Q: This site poses a mixed chemical problem. Arginines and a lysine give much of the target's face a positive charge, with a few acids among them, while a greasy patch of proline, tryptophan and methionine lies close by. A binder has to satisfy charge and bury oil at once. The target is a DUF6527 family protein from Gammaproteobacteria, and the binder is a nanobody.
Target sequence: MADVIRVDGPRASFTCPGCKARHTIMIAPSRPGTPVWTWNGRKDQPTFKPSILVTGTWPITDDEADRIMAGEKIEPEPFRCHSFVTDGRIRFLSDCTHEMAGETVDLVPEARP
Starting nanobody: QVQLQESGGGLVQAGGSLRLSCAVSGSDSNIVEIDWYRQAPGKQRELVASLYLDGTTEYADSVKGRFTITRDNAKNTVYLQMNSLKPEDTAVYYCHALALDSTRGYSLRAYWGQGTQVTVSS

This is the structural model for those sequences.
């Protein structure tokens, strides 16, 4: 099995198929007060505990920017990605705001070094 | 809270250079990485470069050797130096930051800038 996470010092990261963005979590102590996820030690079939919650807002699209310039009021769309990573699979909880909410899929190998 | 503002985009001839800036405003020592993404019309957004809190950097294969991500702590600004630009580098470039969310255990907050257009003419 190919590695699907990258580990660099106290950090583990992977490409989230729901967010289409990298998620980075701490798997070893780094600073006081930061949470540390437990990791099963596998890069090809990682398990992290507990769940991973990512919040924020989506970037404004070109269409949305044009509409704002034309005087329309647009609020940035809220973003939520809530998941469990078990044995190299990511299970998205139903409260995710992306198209993979409620789905479980394999993590894909990292294309970067 | 954190806000990101990109600048420095524009029109440049192939082989030329641009430096993009991402000004980080707000006070948040929980940022663990700052990234540049880009999105060309009709294409998926792709990761271009990453700068981690410890100073480690990463680059997409398509830009290695041509792009450099750096940080000026005094100005709280992250830069993307883009050299040897090609028409295929034409895209909107977005700054992205990932922070540990101290108000919720085991959570992260993602921040996006609004983007800056880079156009590379042949």
């Amino acid at each position: 099995m190919a590695d699907v996470i990258r580990v660099d010092g106290p950090r583990a990261s992977f490409t989230c198929p729901g967010c289409k963005a990298r998620h980075t979590i701490m798997i070893a102590p780094s600073r006081p007060g930061t949470p540390v996820w437990t990791w099963n030690g596998r890069k090809d079939q990682p398990t992290f505990k507990p769940s991973i919650l990512v919040t924020g807002t989506w970037p404004i699209t070109d269409d949305e920017a044009d509409r704002i310039m034309a005087g329309e009021k647009i609020e940035p769309e809220p973003f939520r990605c809530h998941s469990f990573v078990t044995d190299g699979r990511i299970r998205f909880l139903s409260d995710c705001t992306h198209e993979m909410a409620g789905e479980t899929v394999d993590l894909v190998p990292e294309a970067r070094p | 809270q954190v806000q990101l503002q990109e600048s420095g985009g524009g029109l440049v001839q192939a082989g030329g250079s641009l430096r993009l800036s991402c000004a980080v405003s707000g006070s948040d020592s929980n940022i663990v990485e700052i990234d540049w993404y880009r999105q060309a019309p009709g294409k998926q957004r792709e990761l271009v470069a990453s700068l981690y809190l410890d100073g480690t950097t990463e680059y997409a294969d398509s830009v290695k050797g041509r792009f450099t991500i750096t940080r000026d702590n005094a100005k709280n600004t992250v830069y993307l130096q883009m050299n040897s630009l090609k028409p295929e580098d034409t895209a909107v470039y977005y700054c992205h930051a990932l922070a540990l969310d101290s108000t919720r255990g085991y959570s992260l907050r993602a921040y996006w800038g609004q983007g800056t257009q880079v156009t590379v003419s042949s």
How does the nanobody meet the site, and what kind of evidence is this?

A: Its acids E33, D54 and E58 face the target's arginines and T24, while L98, L100 and Y106 in CDR3 cover the greasy patch. L108 pairs with a target strand, backbone to backbone. Both the structures and the outcomes are computed, not measured in a laboratory. Numbering simply counts along each chain.

Q: Start in CDR3, with L to P at position 100. The leucine packs on the target's M26, T34 and W37. What does the substitution do?

A: By the score, the mutant is about level with the starting design, which remains the working design. P100 rests on the target's T34 and P35 instead. Proline is also nonpolar, so one greasy contact probably stands in for another.

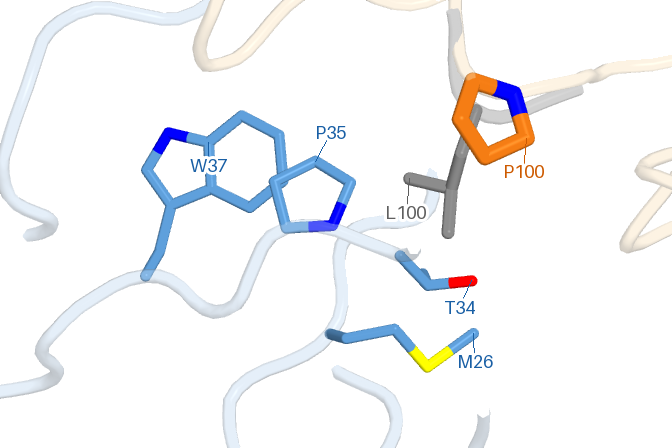
L to P at position 100, with the old side chain gray, the new one orange and the target's M26, T34, P35 and W37 blue. Throughout, dashed lines are the polar contacts of just the one model drawn; the text follows the consensus of the predictions, so the two can differ.

Q: Now four CDR3 substitutions together: Y to R at 106, S to G at 107, L to I at 108 and R to L at 109. Y106 packs on the target's P35, W37 and P50, and S107 on L53. L108 packs on V54 and shares backbone hydrogen bonds with L53 and T55. R109 only grazes T55.

A: This mutant is a far poorer predicted binder, and it is set aside. Its predicted placement is too uncertain for contacts to be read. Putting a charged arginine where an aromatic ring met proline and tryptophan may be part of the trouble, but the four changes can't be separated.

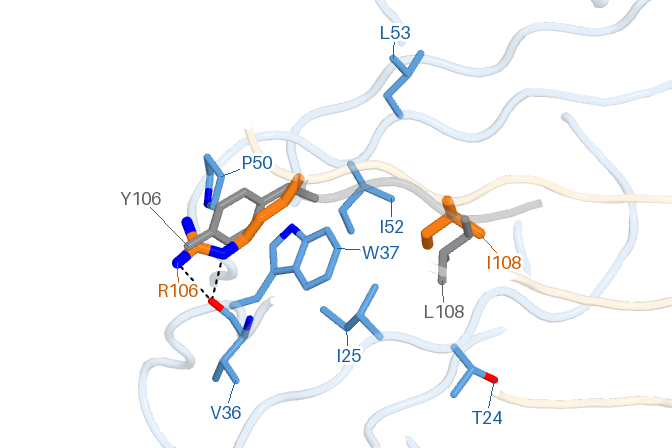
L to I at position 108 and Y to R at position 106, near the target's T24, I25, V36, W37, P50, I52 and L53.

Q: In CDR2, take Y to H at position 59. The tyrosine makes only slight contact with the target's P113.

A: The score hardly moves, and the working design stays as it is. H59 has no lasting contact with the target. Since the tyrosine was contributing little there, little seems to be lost.

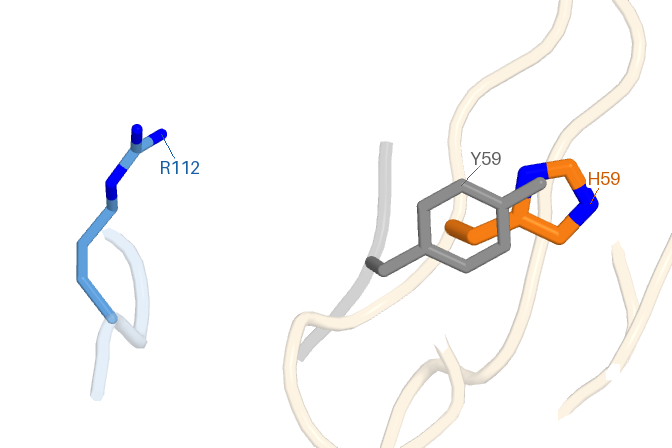
Y to H at position 59, with the target's R112.

Q: Back in CDR3, try R to H at position 109, where the arginine just brushes the target's T55.

A: The substitution is predicted to destabilize the complex, so it isn't kept. That is surprising locally, because H109 gains a hydrogen bond to T55. Elsewhere, framework R45 loses its hydrogen bond to the backbone of the target's C19, which may cost more than the new bond brings.

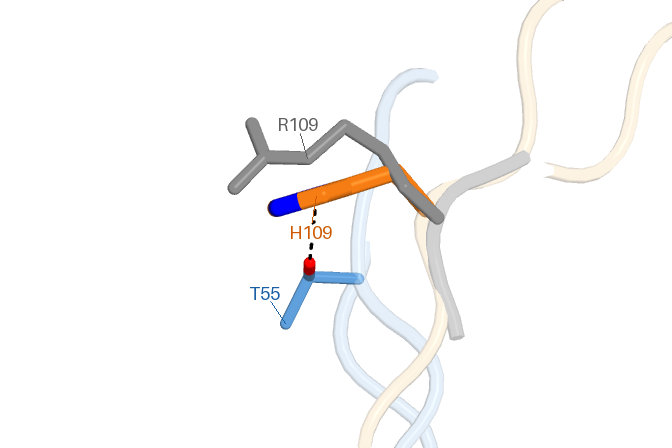
R to H at position 109, beside the target's T55.

Q: Next, four at once: S to Y at 29 in CDR1, Y to F at 52 in CDR2, and H to W at 96 and L to F at 100 in CDR3. S29 makes a backbone hydrogen bond to the target's R31. Y52 packs on R11 and hydrogen-bonds to R22. H96 scarcely meets R22, and L100 is as before.

A: Overall this mutant matches the working design, which isn't replaced. Y29 finds no stable partner, and F52 keeps R11 but gives up the hydrogen bond to R22. W96 packs on the target's A21, while F100 covers M26, T34, P35 and W37. Gains and losses may cancel, though the set doesn't show what each change is worth.

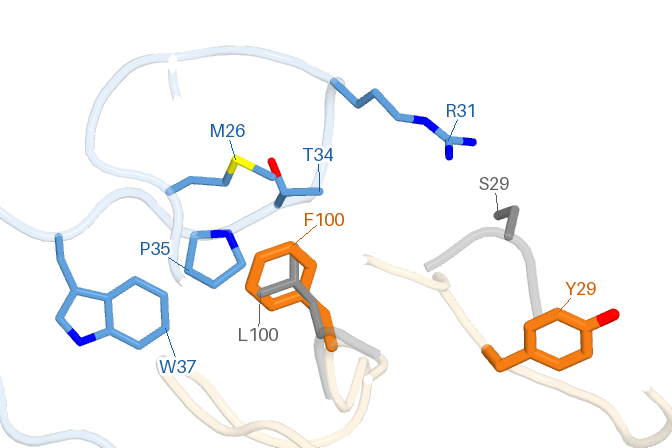
L to F at position 100 and S to Y at position 29, with the target's M26, R31, T34, P35 and W37.

Q: Consider S to N at 50 and E to D at 58 in CDR2, with L to G at 98 and D to I at 101 in CDR3. E58 forms salt bridges with the target's R6 and R22, and L98 packs on H23 and T24. S50 and D101 have no steady contact.

A: The mutant is much inferior by the score and goes no further. No contacts can be read with confidence. Glycine has no side chain to replace leucine's packing, and aspartate, though still acidic, is shorter than glutamate. Either could matter, but the combination hides which does.

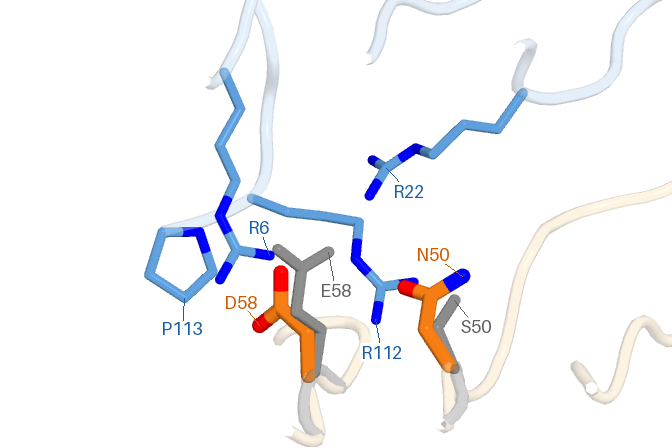
E to D at position 58 and S to N at position 50, laid onto the earlier design's pose, with the target's R6, R22, R112 and P113.

Q: What about S to T at 29 in CDR1 with S to D at 107 in CDR3? S29 offers its backbone hydrogen bond to the target's R31, and S107 packs on L53.

A: The pair makes a poorer predicted binder, and the working design stands. T29 no longer holds R31, while D107 still packs on L53. A charged aspartate against a greasy leucine is a doubtful match, but the lost bond at 29 is an equally possible cause.

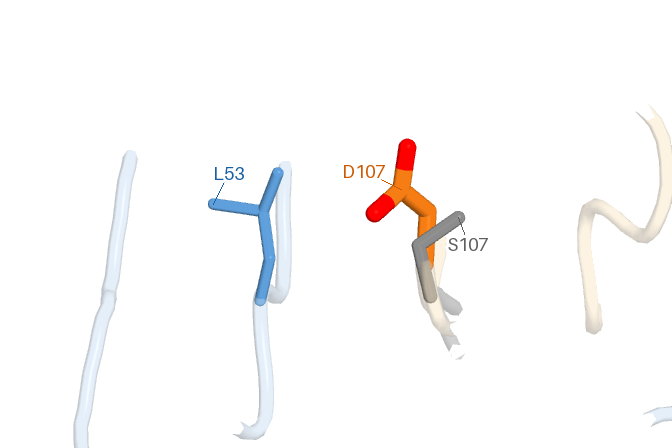
S to D at position 107, against the target's L53.

Q: Staying in CDR3, combine L to F at 98, R to T at 104, G to P at 105 and R to G at 109. L98 packs on the target's H23 and T24, R104 sits near the like-charged R80, R109 skims T55, and G105 touches nothing steadily.

A: These substitutions together are predicted to destabilize the complex, so none is adopted. The modelled pose is too unsure to give contacts. Removing R104 takes away a like-charge clash, yet that doesn't rescue the set, and the cause stays open.

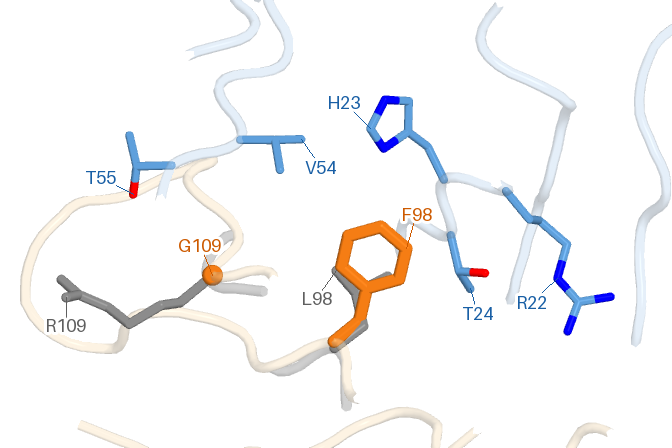
L to F at position 98 and R to G at position 109, near the target's R22, H23, T24, V54 and T55.

Q: Another set spans all three loops: S to L at 29, Y to R at 52, D to F at 101 and L to F at 108. The old S29 bonds to the target's R31, Y52 meets R11 and R22, and L108 pairs with L53 and T55 while packing on V54. D101 is without a steady contact.

A: The score falls a long way, and the working design is unchanged. The new contacts can't be trusted. An arginine at 52 would bring positive charge towards two target arginines, a likely source of repulsion, though the other three changes may share the blame.

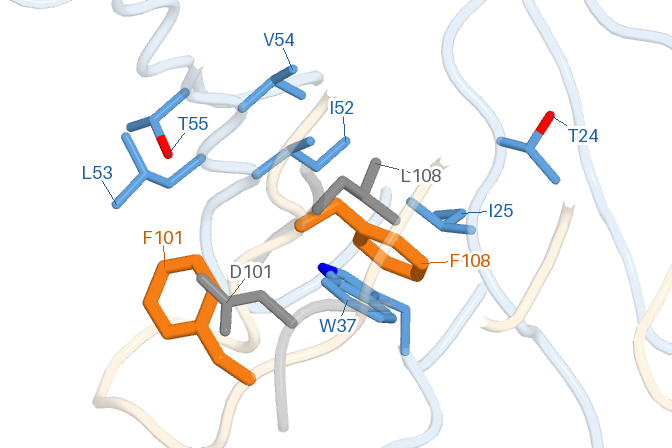
L to F at position 108 and D to F at position 101, with the target's T24, I25, W37, I52, L53, V54 and T55.

Q: Pair S to A at 50 in CDR2 with L to F at 98 in CDR3. S50 has no steady contact, and L98 lies on the target's H23 and T24.

A: This mutant is inferior by the score and is dropped. A50 still touches nothing steadily. F98 packs on H23 and T24 and adds V54, so the contacts don't explain the fall. More contact isn't always predicted to mean better binding.

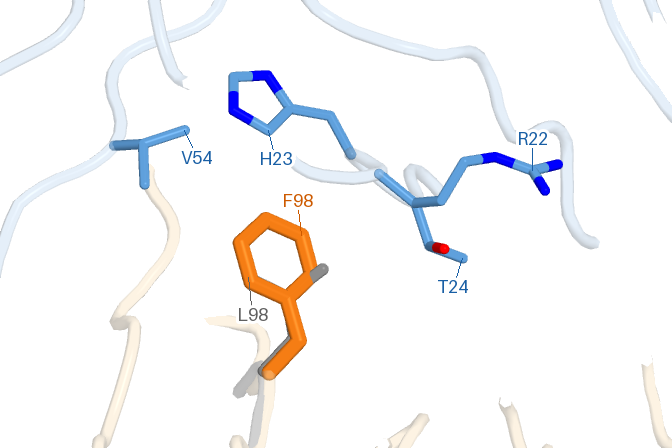
L to F at position 98, with the target's R22, H23, T24 and V54.

Q: Try Y to D at 59 in CDR2, with L to F at 98, L to N at 100 and R to L at 109 in CDR3. Y59 barely reaches the target's P113. L98 covers H23 and T24, L100 covers M26, T34 and W37, and R109 grazes T55.

A: There is no real change in predicted binding, and the working design holds its place. D59 has no steady contact, F98 again adds V54, N100 keeps only P35, and L109 now packs on T55. The wider packing at 98 and 109 may offset what polar asparagine gives up at 100.

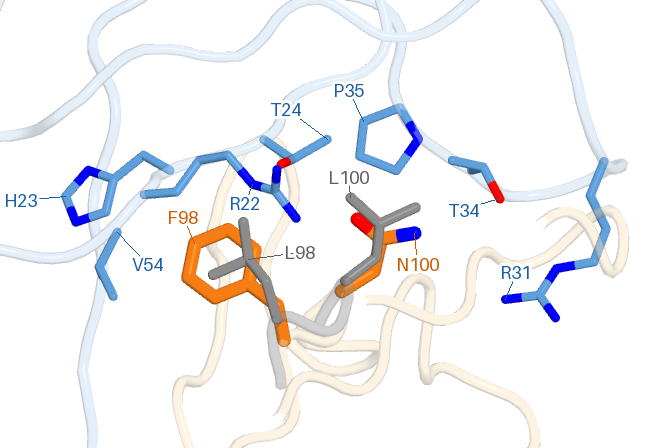
L to F at position 98 and L to N at position 100, with the target's R22, H23, T24, R31, T34, P35 and V54.

Q: Now N to Q at 30 in CDR1 with L to Y at 108 in CDR3. N30 hardly touches the target's R31. L108 packs on V54 and pairs with L53 and T55 through its backbone.

A: The two designs come out about even, so the substitutions aren't carried forward. Q30 has no steady contact. Y108 keeps the backbone pairing but trades V54 for W37, a reasonable aromatic partner. R45 loses its bond to C19's backbone, which may balance that.

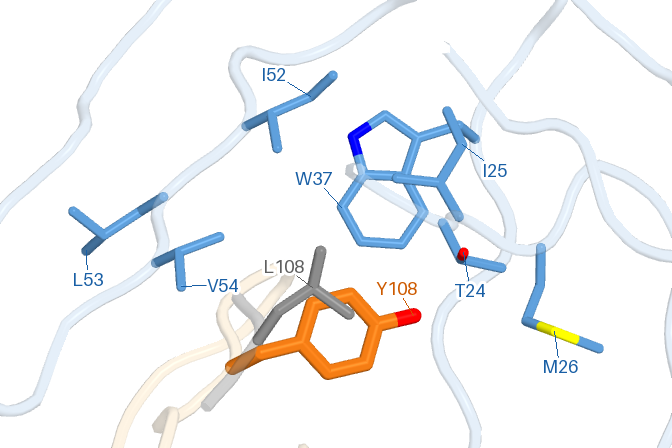
L to Y at position 108, near the target's T24, I25, M26, W37, I52, L53 and V54.

Q: Take a single substitution in CDR2: L to S at position 53. The leucine packs on the target's R31.

A: The mutant is a better predicted binder and becomes the working design. S53 makes no steady contact, so the gain doesn't come from a new one. A greasy leucine beside a charged arginine was perhaps a poor match, and small, polar serine relieves it.

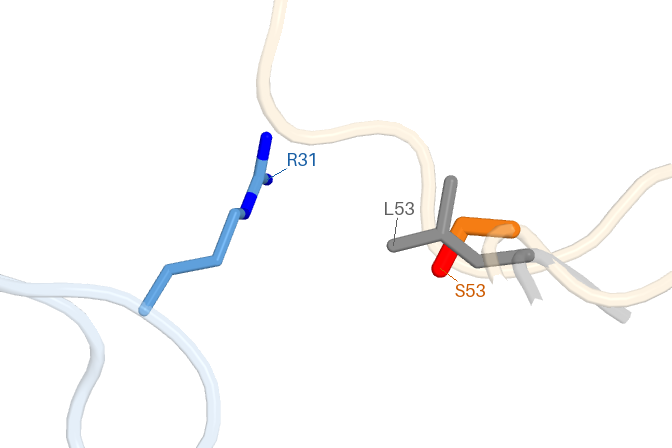
L to S at position 53, with the target's R31.

Q: With S53 in place, what does T to V at position 56 do? This CDR2 threonine only skims the target's R11.

A: Predicted binding stays about where it was, and T56 is retained. V56 lightly touches D8 as well as R11. Neither side chain is much engaged, which fits the flat result.

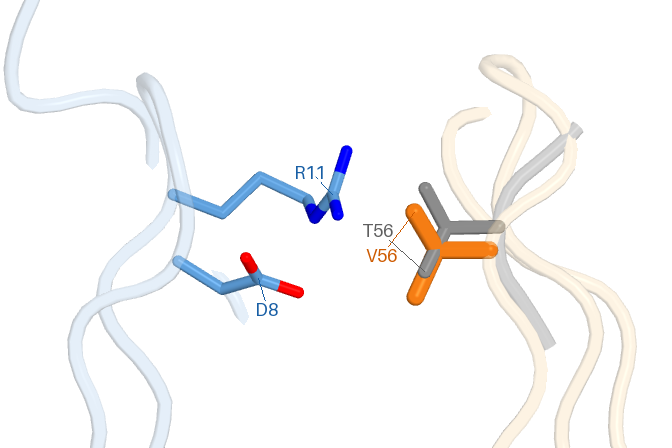
T to V at position 56, with the target's D8 and R11.

Q: In CDR3, combine L to F at 100 with G to P at 105. In the working design L100 packs on the target's T34, P35 and W37, and G105 has no steady contact.

A: The pair is predicted to stabilize the complex, and both substitutions are kept. F100 holds those three residues and adds M26, while P105 touches nothing steadily. In CDR1, I31 gains a backbone hydrogen bond to the target's R31, and V32 packs on T24. A broad aromatic ring suits this greasy patch, but proline's share is unknown.

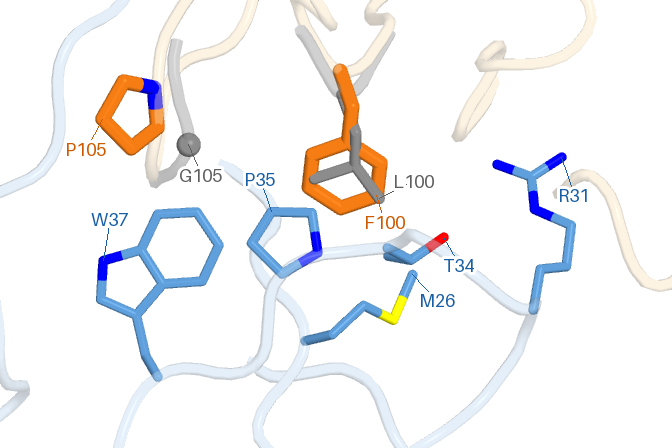
L to F at position 100 and G to P at position 105, with the target's M26, R31, T34, P35 and W37.

Q: From there, make D to I at 28 in CDR1, Y to F at 52 and T to I at 56 in CDR2, and R to I at 109 in CDR3. Y52 packs on the target's R11 and bonds to R22. T56 brushes R11, R109 brushes T55 and G56, and D28 has no steady contact.

A: This mutant is superior by the score, and all four substitutions join the working design. F52 packs on both R11 and R22, replacing the hydrogen bond. I28 remains without a steady contact, and I56 and I109 touch only lightly. Nearby, A110 now packs on F79. Removing R109's positive charge from an arginine-rich site may help, but no single change can claim the gain.

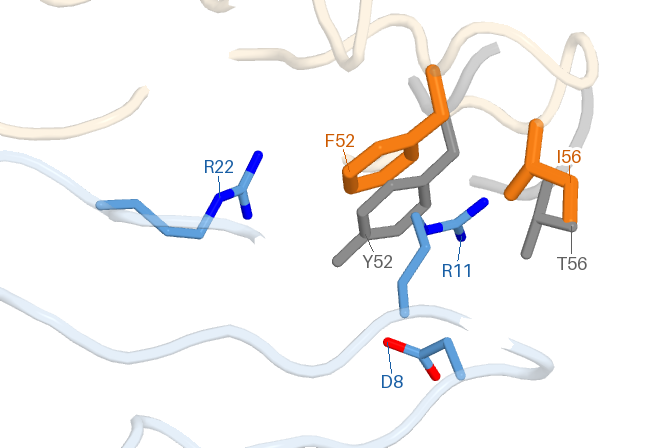
Y to F at position 52 and T to I at position 56, with the target's D8, R11 and R22.

Q: Then V to G at 32 in CDR1, S to L at 50 and E to L at 58 in CDR2, and R to P at 104 in CDR3. V32 packs on the target's T24, S50 hydrogen-bonds to R22, E58 bridges R6 and R22, and R104 lies near R80.

A: The set makes a poorer predicted binder, so the working design survives intact. G32 and P104 have no steady contact, L50 barely meets R22, and L58 only packs on R6. The salt bridges from E33 and D35 to R22 vanish too. Losing negative charge around R22 is the likeliest reason, though the four changes aren't separated.

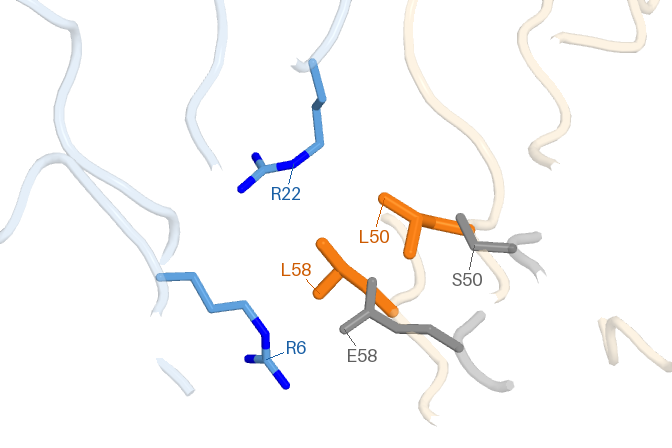
E to L at position 58 and S to L at position 50, with the target's R6 and R22.

Q: Which design is the best overall?

A: The one carrying I28, F52, S53, I56, F100, P105 and I109. It is a far better predicted binder than the starting nanobody.
Best design: QVQLQESGGGLVQAGGSLRLSCAVSGSISNIVEIDWYRQAPGKQRELVASLFSDGITEYADSVKGRFTITRDNAKNTVYLQMNSLKPEDTAVYYCHALAFDSTRPYSLIAYWGQGTQVTVSS

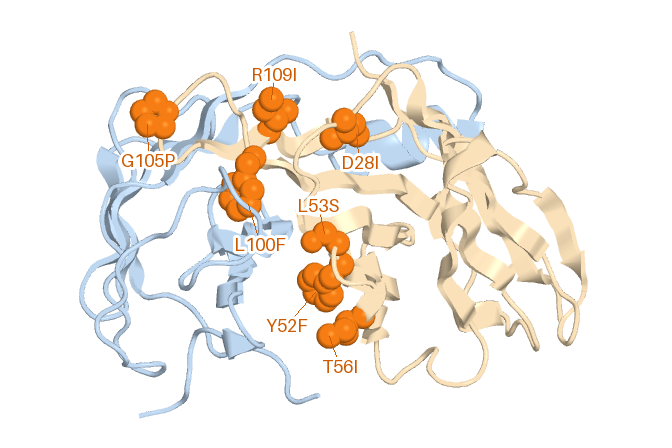
The whole complex, with the target pale blue, the binder pale orange and the side chains that differ from the start shown as orange spheres.

Q: So what does this target want from a binder?

A: The predictions favor acids facing the arginines: E33, D35 and E58 towards the target's R22, E58 also towards R6, and D54 towards R11. S50 adds a hydrogen bond to R22. Every set that changes 50 or 58 scores worse, always with other changes present.

They favor nonpolar side chains over the greasy patch. Y106 meets P35, W37 and P50, and F100 reaches M26, T34, P35 and W37. Position 100 is tolerant, however, and phenylalanine is in a winning design only alongside P105. Leucine serves well at 98, where phenylalanine gives no clear gain, and at 108, where backbone pairing matters alongside packing on V54. In the framework, R45 bonds to the backbone of C19, K20 and I60.

At 52, a flat aromatic ring on R11 and R22 looks suitable. Serine is preferred to leucine at 53, the clearest lesson because that change was tested alone. Histidine at 109 is disfavored on its own, while isoleucine appears in a winning set.

What to avoid, with less certainty, is added positive charge at 52 or 106, loss of the acids around R22, and trust in extra contacts alone. Whether any of these designs truly binds remains unknown.